The target was an RsmD family RNA methyltransferase from Tistrella mobilis, with the sequence: MPRIVGGRHRGRALQAPEGRAVIRPTSERAREALFDILGHRDLRGDGEAAVRDRHVADLCCGIGALGLEALSRGAASAVFIDRDRGSLAIARANAEKLGEARNCRFASADLSRPETVTAALRNDRLFDLVLLDPPYDAPAVAEAILAGLLRSGRLASPALVTVELARGTDIVVPDALRLLDRRRYGKADLLIFGHEVPGGDEGPDTAD

The starting binder was a 112-residue nanobody: EVQLVESGGGLVQAGGSLRLSCVASGITIRGKQMAWYRQPPGNERDWVATINRWNRVYADSVKGRFTVSRDNAKNTLYLQMNSLEPEDTATYYCWDNGNRIWGQGTLVTVSS

Folding the sequences together gives this model.
Amino acid sequence: MPRIVGGRHRGRALQAPEGRAVIRPTSERAREALFDILGHRDLRGDGEAAVRDRHVADLCCGIGALGLEALSRGAASAVFIDRDRGSLAIARANAEKLGEARNCRFASADLSRPETVTAALRNDRLFDLVLLDPPYDAPAVAEAILAGLLRSGRLASPALVTVELARGTDIVVPDALRLLDRRRYGKADLLIFGHEVPGGDEGPDTAD
Amino acid sequence: EVQLVESGGGLVQAGGSLRLSCVASGITIRGKQMAWYRQPPGNERDWVATINRWNRVYADSVKGRFTVSRDNAKNTLYLQMNSLEPEDTATYYCWDNGNRIWGQGTLVTVSS
């Protein structure tokens, strides 16, 4: 039984699909680790909180665990997008059960192509934080989402984008997204990118 | 045509150091996101380090021991590996993010 790990809904159980495997403790650990990183480091580079009062998108959202975790930790809003209408119905029910539905939007879209990602986000507000948990066996979906997200013009300045991938997976990342951190949790890697974050420690590359 | 050629691997005793090189041709590496990965014998490929125009990011297992850098005049990416341990034994690969190109790899063996 998956549950919210922190914030005002800590310990609340999330409904999962009938007949599907219960979300394993490892995925809760990865979610806890991700939000611990987001809560304890100045990843935006401006001293502002990464989650509190932020406008969030949960792309490939499944039952909504990531976006609902963000809302529990004080996010102002969350948009949930998945291709599977059954998963979205569960995500909506979970948001209603937590009393968060007023701050949520749910949309069905195929996120495997950049143009459909762009279209799905075209009329949304700017996002400060985007959470991606694409299928492990399809890292190209992550690439399509990142490309379409940038093309949509819906990332704030600064913004953070997080991606969960199978361990050791590489993806092509647009130049506009700066890798800030990559950590291993079990069989997953958690990647955190910055969009238009200030600073950086690399000046001109030097001779060795 | 983009090519990446790694070199500098070899046999080294635990505690030793090696510097790996990755010479790029067909692209200019200045400012681009590039990375080192490694594949231990019989295991899956793991991420080691990434360099982009803003910063350098390292896997926890190599933090403080490995340094990624580049020489833009030589169009070469480096991985300086210090305090080597037997678990660092692997084939090391250079990765060009923009063109999705791997090098052929260079073998590092760390003996106890």

All structures and binding effects described here were computed, and none was measured. Numbering is sequential along each chain and follows no antibody scheme.

The site centred on a target loop running from Arg167 to Leu177 and the strand that follows it. Binder CDR3 lay against target Asp170 and Val172 in the loop and reached Glu143 on a helix, while CDR2 covered the strand from Arg178 to Asp181. The binder framework also took part, contacting target Arg167, Gly168, Asp170, Arg182 and, in the acidic C-terminal tail, Asp205.

Round 1 changed binder Trp95 to Val in CDR3, and the variant was predicted to bind the target better. The indole had packed against target Asp170, which valine only grazed. Binder Asn97 exchanged its contacts with target Val172 and Val173 for a hydrogen bond to Asp170, and binder Arg45 gained one to the target Gly168 backbone. The smaller side chain may have let the loop settle differently. This became the working design.

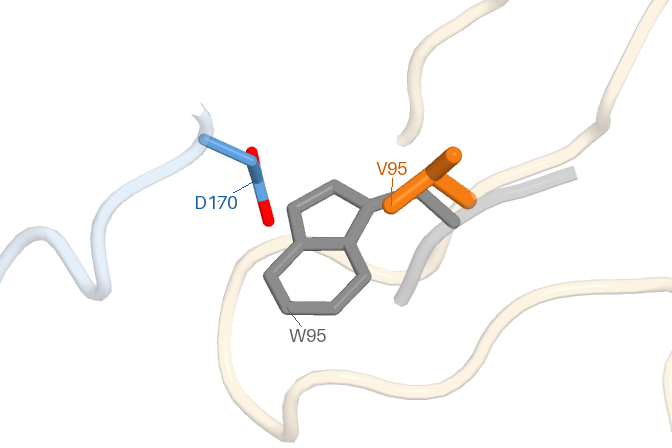
Binder Trp95 to Val beside target Asp170, with the old side chain in gray, the new one in orange and the target in blue. Here and below, any dashes link polar atoms that lie close in one sampled model; the discussion ignores those that don't recur across predictions.

In round 2, with binder Arg53 changed to His in CDR2, predicted recognition of the target was intact. Packing and a backbone hydrogen bond with target Glu202 gave way to glancing contact with the tail. New interactions, including a salt bridge from binder Arg30 to target Asp208, may have compensated. The substitution was not kept.

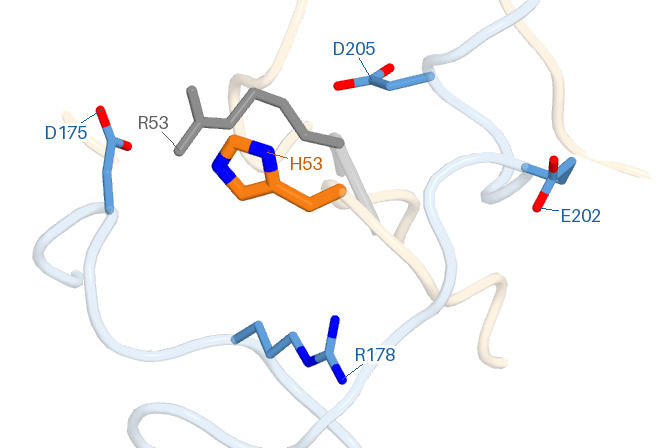
Binder Arg53 to His, with target Asp175, Arg178, Glu202 and Asp205.

Round 3 combined binder Gly31 to Arg in CDR1 with Arg53 to His, and computed affinity stayed about level with the working design. Arg31 only brushed target Asp205, forming no salt bridge, and His53 again loosened the hold on target Glu202. Neither was carried forward.

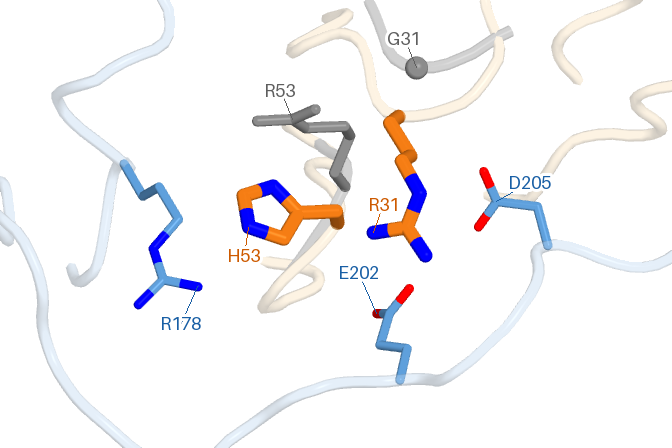
Binder Gly31 to Arg and Arg53 to His, with target Arg178, Glu202 and Asp205.

Round 4 changed binder Asn97 to Ser and Gly98 to Arg in CDR3, and the predicted outcome against the working design was a large gain. Serine preserved the hydrogen bond to target Asp170. Where glycine had scarcely reached target Val172, Arg98 formed a salt bridge with target Asp175. Added positive charge plausibly suited this acidic loop, although the round did not separate the two substitutions. Both were adopted.

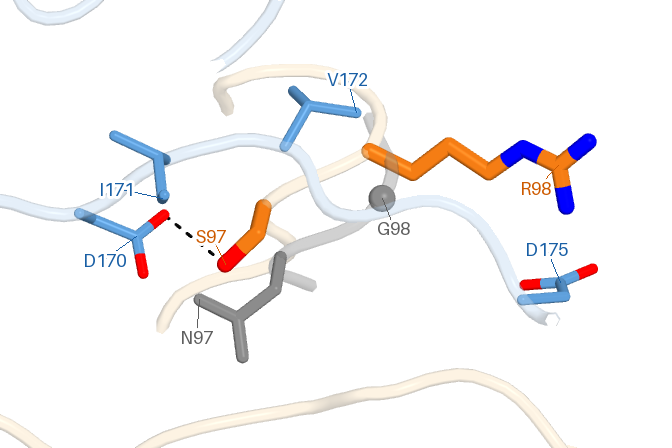
Binder Asn97 to Ser and Gly98 to Arg, with target Asp170, Ile171, Val172 and Asp175.

In round 5, the binder Ser97 to Trp variant was predicted to bind far worse. Serine had hydrogen-bonded to target Asp170, whereas the variant could not be placed reliably on the target. A bulky indole may not fit against the loop here. Ser97 stayed.

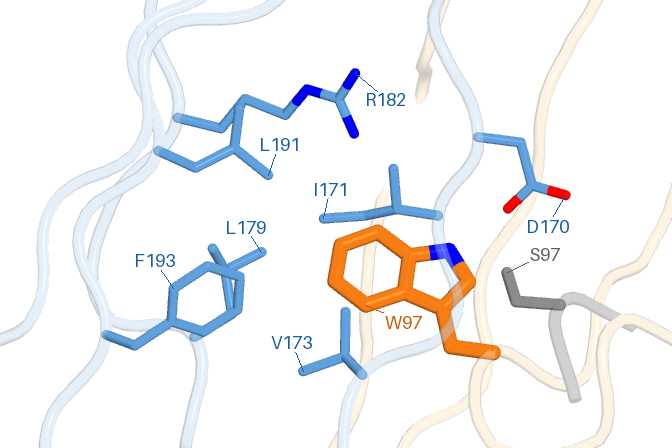
Binder Ser97 to Trp, with target residues including Asp170, Ile171, Val173 and Leu179.

With binder Arg56 to Lys and Tyr58 to Lys in CDR2, round 6 left modelled recognition essentially unchanged. Position 56 lost its packing against target Glu202, while position 58 went from marginal contact to a salt bridge with that residue. The effects may have cancelled, and neither substitution was kept.

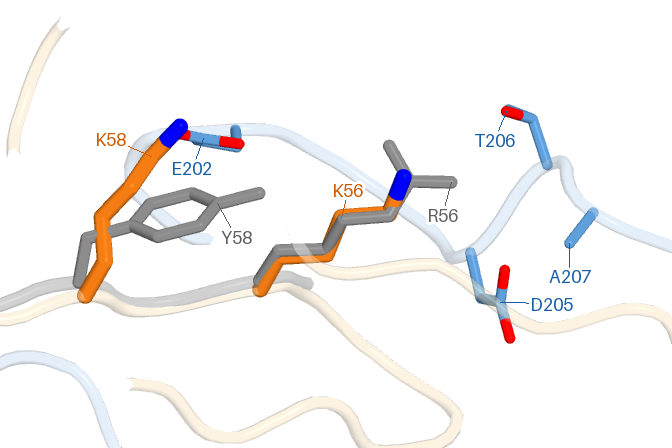
Binder Arg56 to Lys and Tyr58 to Lys, with target Glu202, Asp205, Thr206 and Ala207.

Round 7 changed binder Arg53 to Trp and Val57 to Trp, and expected affinity sank far below that of the working design. No dependable binding arrangement emerged. Arg53 had been only skimming the tail, but Val57 had rested against target Leu179, Leu180 and Asp181, so crowding at the strand is one possible cause. The pair was discarded.

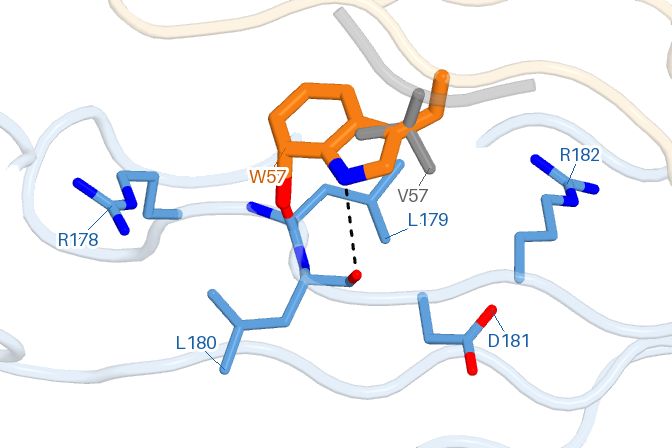
Binder Val57 to Trp, with the target strand from Arg178 to Arg182.

For binder Arg100 to Leu in CDR3, the computed outcome of round 8 was a large loss. Arginine had paired with target Glu143 while lying against Val172. Leucine packed along target Asp170, Ile171 and Val172 but could not form the salt bridge, suggesting that nonpolar contact was a poor replacement for the charge pair. Arg100 was retained.

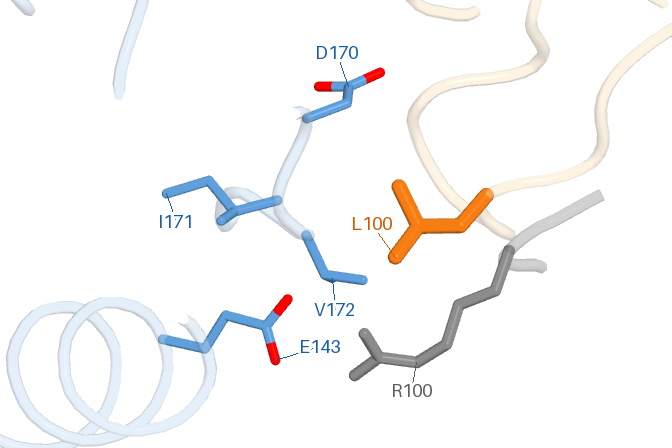
Binder Arg100 to Leu, with target Glu143, Asp170, Ile171 and Val172.

The round 9 variant, binder Gly31 to Gln with Asn55 to Gly, was predicted to bind better. Gln31 made only faint contact with target Asp205. In CDR2, Gly55 gave up asparagine's packing against target Arg178 and its hydrogen bond to the Leu179 backbone. However, binder Arg53 gained a hydrogen bond to the target Asp175 backbone, and binder Trp54 gained packing against target Leu177. Glycine's conformational freedom may have let CDR2 reseat, though neither substitution was made alone. Both entered the working design.

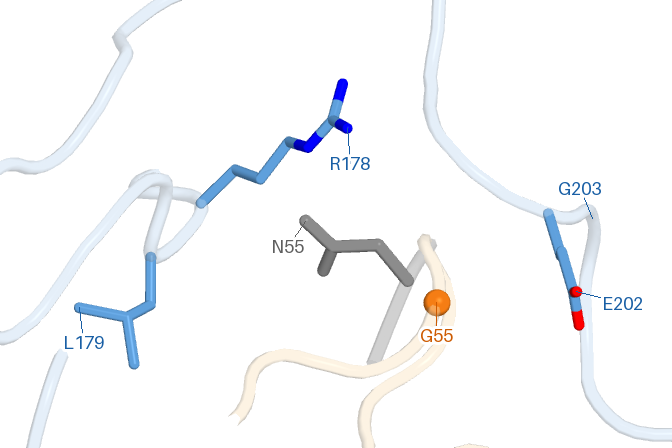
Binder Asn55 to Gly, with target Arg178, Leu179, Glu202 and Gly203.

Round 10 changed binder Gly55 to Arg, and predicted recognition was poorer. Arginine reached target Leu180, but the contacts just gained by binder Arg53 and Trp54 disappeared. They had also been absent with asparagine, consistent with a side chain here hindering its neighbours. Gly55 stayed.

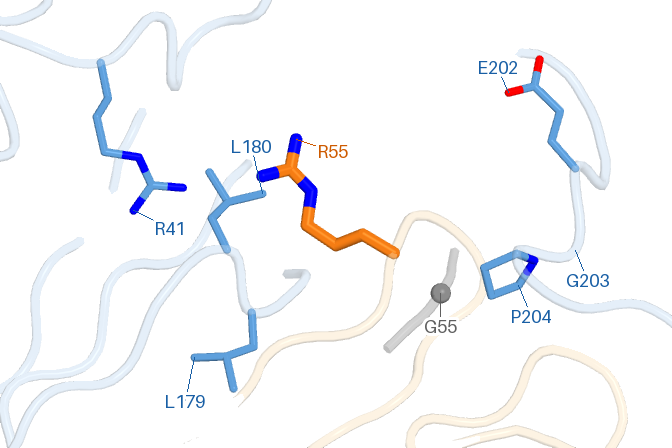
Binder Gly55 to Arg, with target residues including Leu179, Leu180 and Glu202.

With binder Arg56 to Pro in round 11, modelled affinity rose above that of the working design. Arginine had by then formed a salt bridge with target Glu202, whereas proline made no lasting contact. Elsewhere, binder Arg98 gained a hydrogen bond to the target Val173 backbone, and binder Asp60 came near the like-charged target Asp181. These contacts do not clearly explain the gain, but proline may have stiffened CDR2 in a useful shape. It was adopted.

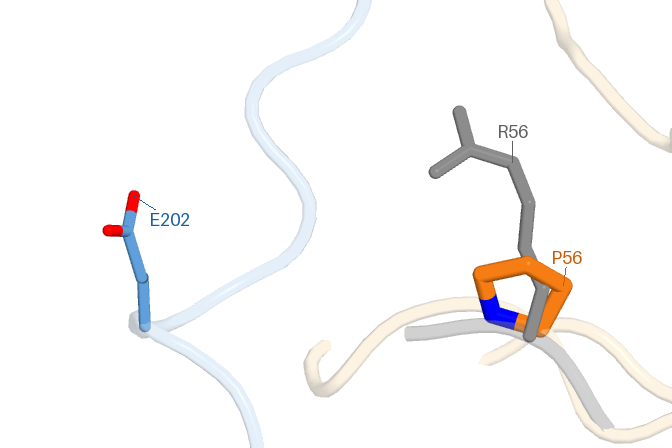
Binder Arg56 to Pro, with target Glu202.

Round 12 paired binder Arg53 to Leu with Ser97 to Lys, and the predicted outcome was a large loss. The replaced residues had hydrogen-bonded to the target Asp175 backbone and to Asp170, respectively, and the variant had no reliably modelled position. Lysine's charge might seem suited to Asp170, but its length could have been an obstacle. Neither substitution was kept.

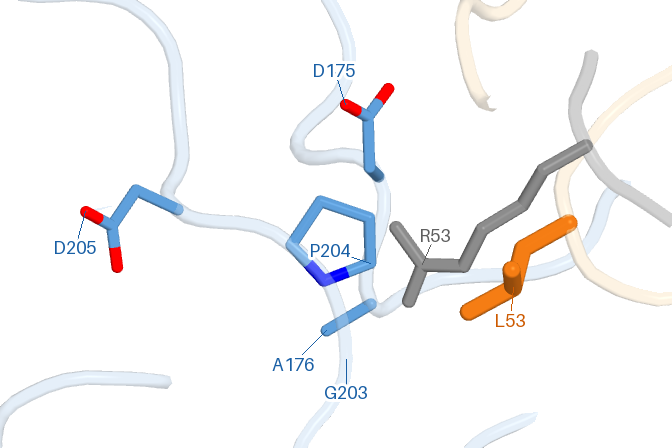
Binder Arg53 to Leu, with target Asp175, Ala176, Gly203, Pro204 and Asp205.

In round 13, the variant carrying binder Arg53 to Leu and Ser97 to Leu was predicted to bind far worse than the working design. Its placement was again uncertain, and leucine side chains could supply neither hydrogen bond. Bulk at position 97 would fit rounds 5 and 12 as well, but a cost from losing Arg53 could not be excluded. Both were dropped.

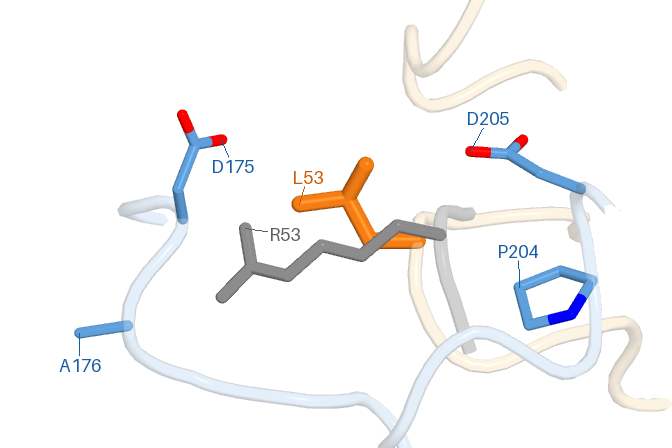
Binder Arg53 to Leu, with target Asp175, Ala176, Pro204 and Asp205.

Round 14 returned binder Ser97 to Asn, and computed recognition was poorer. Asparagine kept the bond to target Asp170 and added hydrogen bonds to the backbone of Ile171 and Val173, but binder Arg98 lost its own bond to Val173. The larger residue may have competed with its neighbour for the loop. Ser97 was retained.

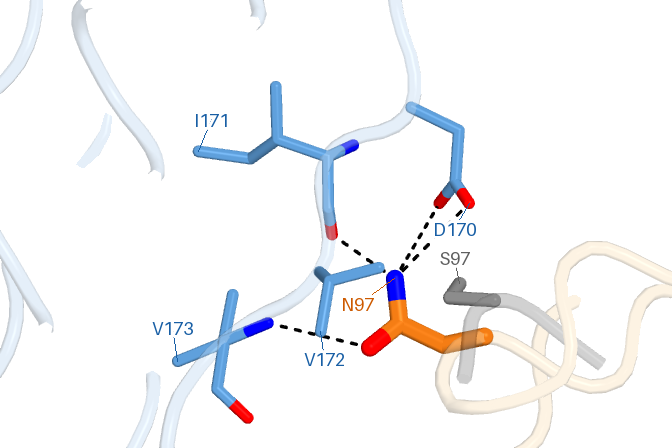
Binder Ser97 to Asn, with the target loop from Asp170 to Val173.

With binder Arg100 to Lys in round 15, expected affinity fell below that of the working design. Lysine preserved the salt bridge to target Glu143 but not the packing against Val172. Binder Arg98 also lost its bond to target Val173, although binder Gln33 gained bonds to the loop backbone. Charge alone therefore appeared insufficient, and Arg100 stayed.

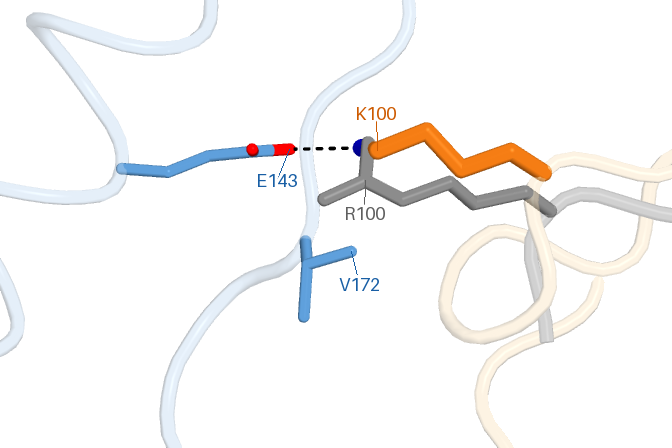
Binder Arg100 to Lys, with target Glu143 and Val172.

Round 16 changed binder Gln31 to Ala, and the predicted outcome was neither gain nor loss. Both residues only grazed target Asp205. The glutamine side chain thus seemed to matter little, which indirectly points to Gly55 for the gain in round 9. The working design was unchanged.

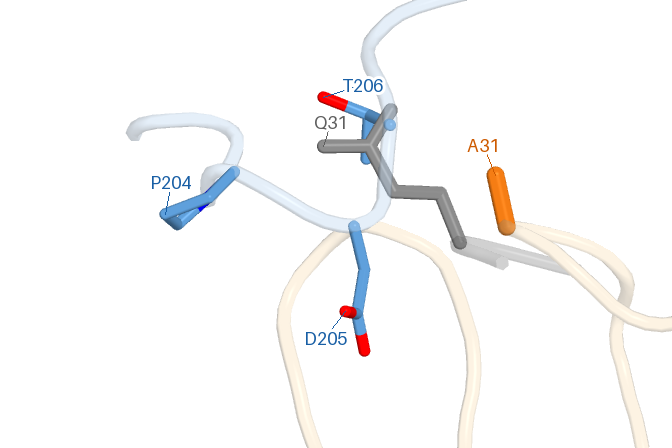
Binder Gln31 to Ala, with target Pro204, Asp205 and Thr206.

The best design was the one reached in round 11, which was predicted to bind far better than the start and had a confidently modelled interface. It carried Gly31 to Gln, Asn55 to Gly, Arg56 to Pro, Trp95 to Val, Asn97 to Ser and Gly98 to Arg: EVQLVESGGGLVQAGGSLRLSCVASGITIRQKQMAWYRQPPGNERDWVATINRWGPVYADSVKGRFTVSRDNAKNTLYLQMNSLEPEDTATYYCVDSRNRIWGQGTLVTVSS

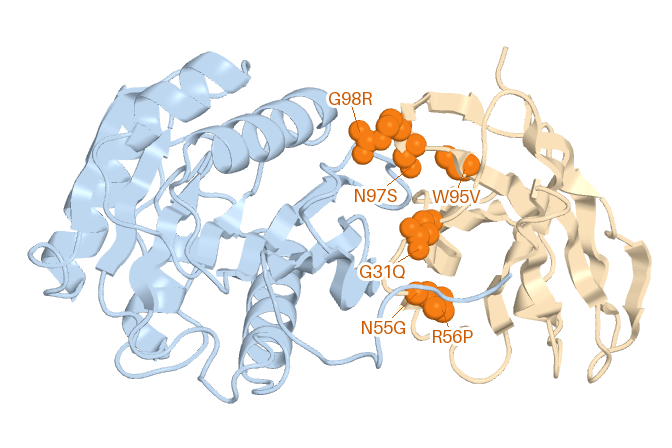
The final complex, with the target in pale blue, the binder in pale orange and side chains that differ from the start as orange spheres.

Overall, the predictions favored a CDR3 that met the target's acidic loop with compact residues and arginines. Binder Val95 and Ser97 suited the region around target Asp170, and binder Arg98, though never tested alone, engaged target Asp175 and the Val173 backbone. Binder position 100 did best with arginine, which both paired with target Glu143 and packed against Val172. In CDR2, the predictions favored Gly55 and Pro56, apparently for loop shape, while binder Arg53 held the target Asp175 backbone and binder Thr50, Trp54 and Val57 covered target Leu177 to Leu179. Framework contacts were not varied: binder Tyr37 and Trp47 met target Arg182, and acidic binder residues paired with target Arg167, Arg183, Arg184 and Lys187.

The predictions disfavored the larger residues tried in place of binder Ser97, leucine or lysine at 100, and arginine at 55. Hydrophobic residues at 53 and tryptophan at 57 also fared badly, though only in paired substitutions. Changing contacts with the target's acidic tail offered little predicted benefit in itself.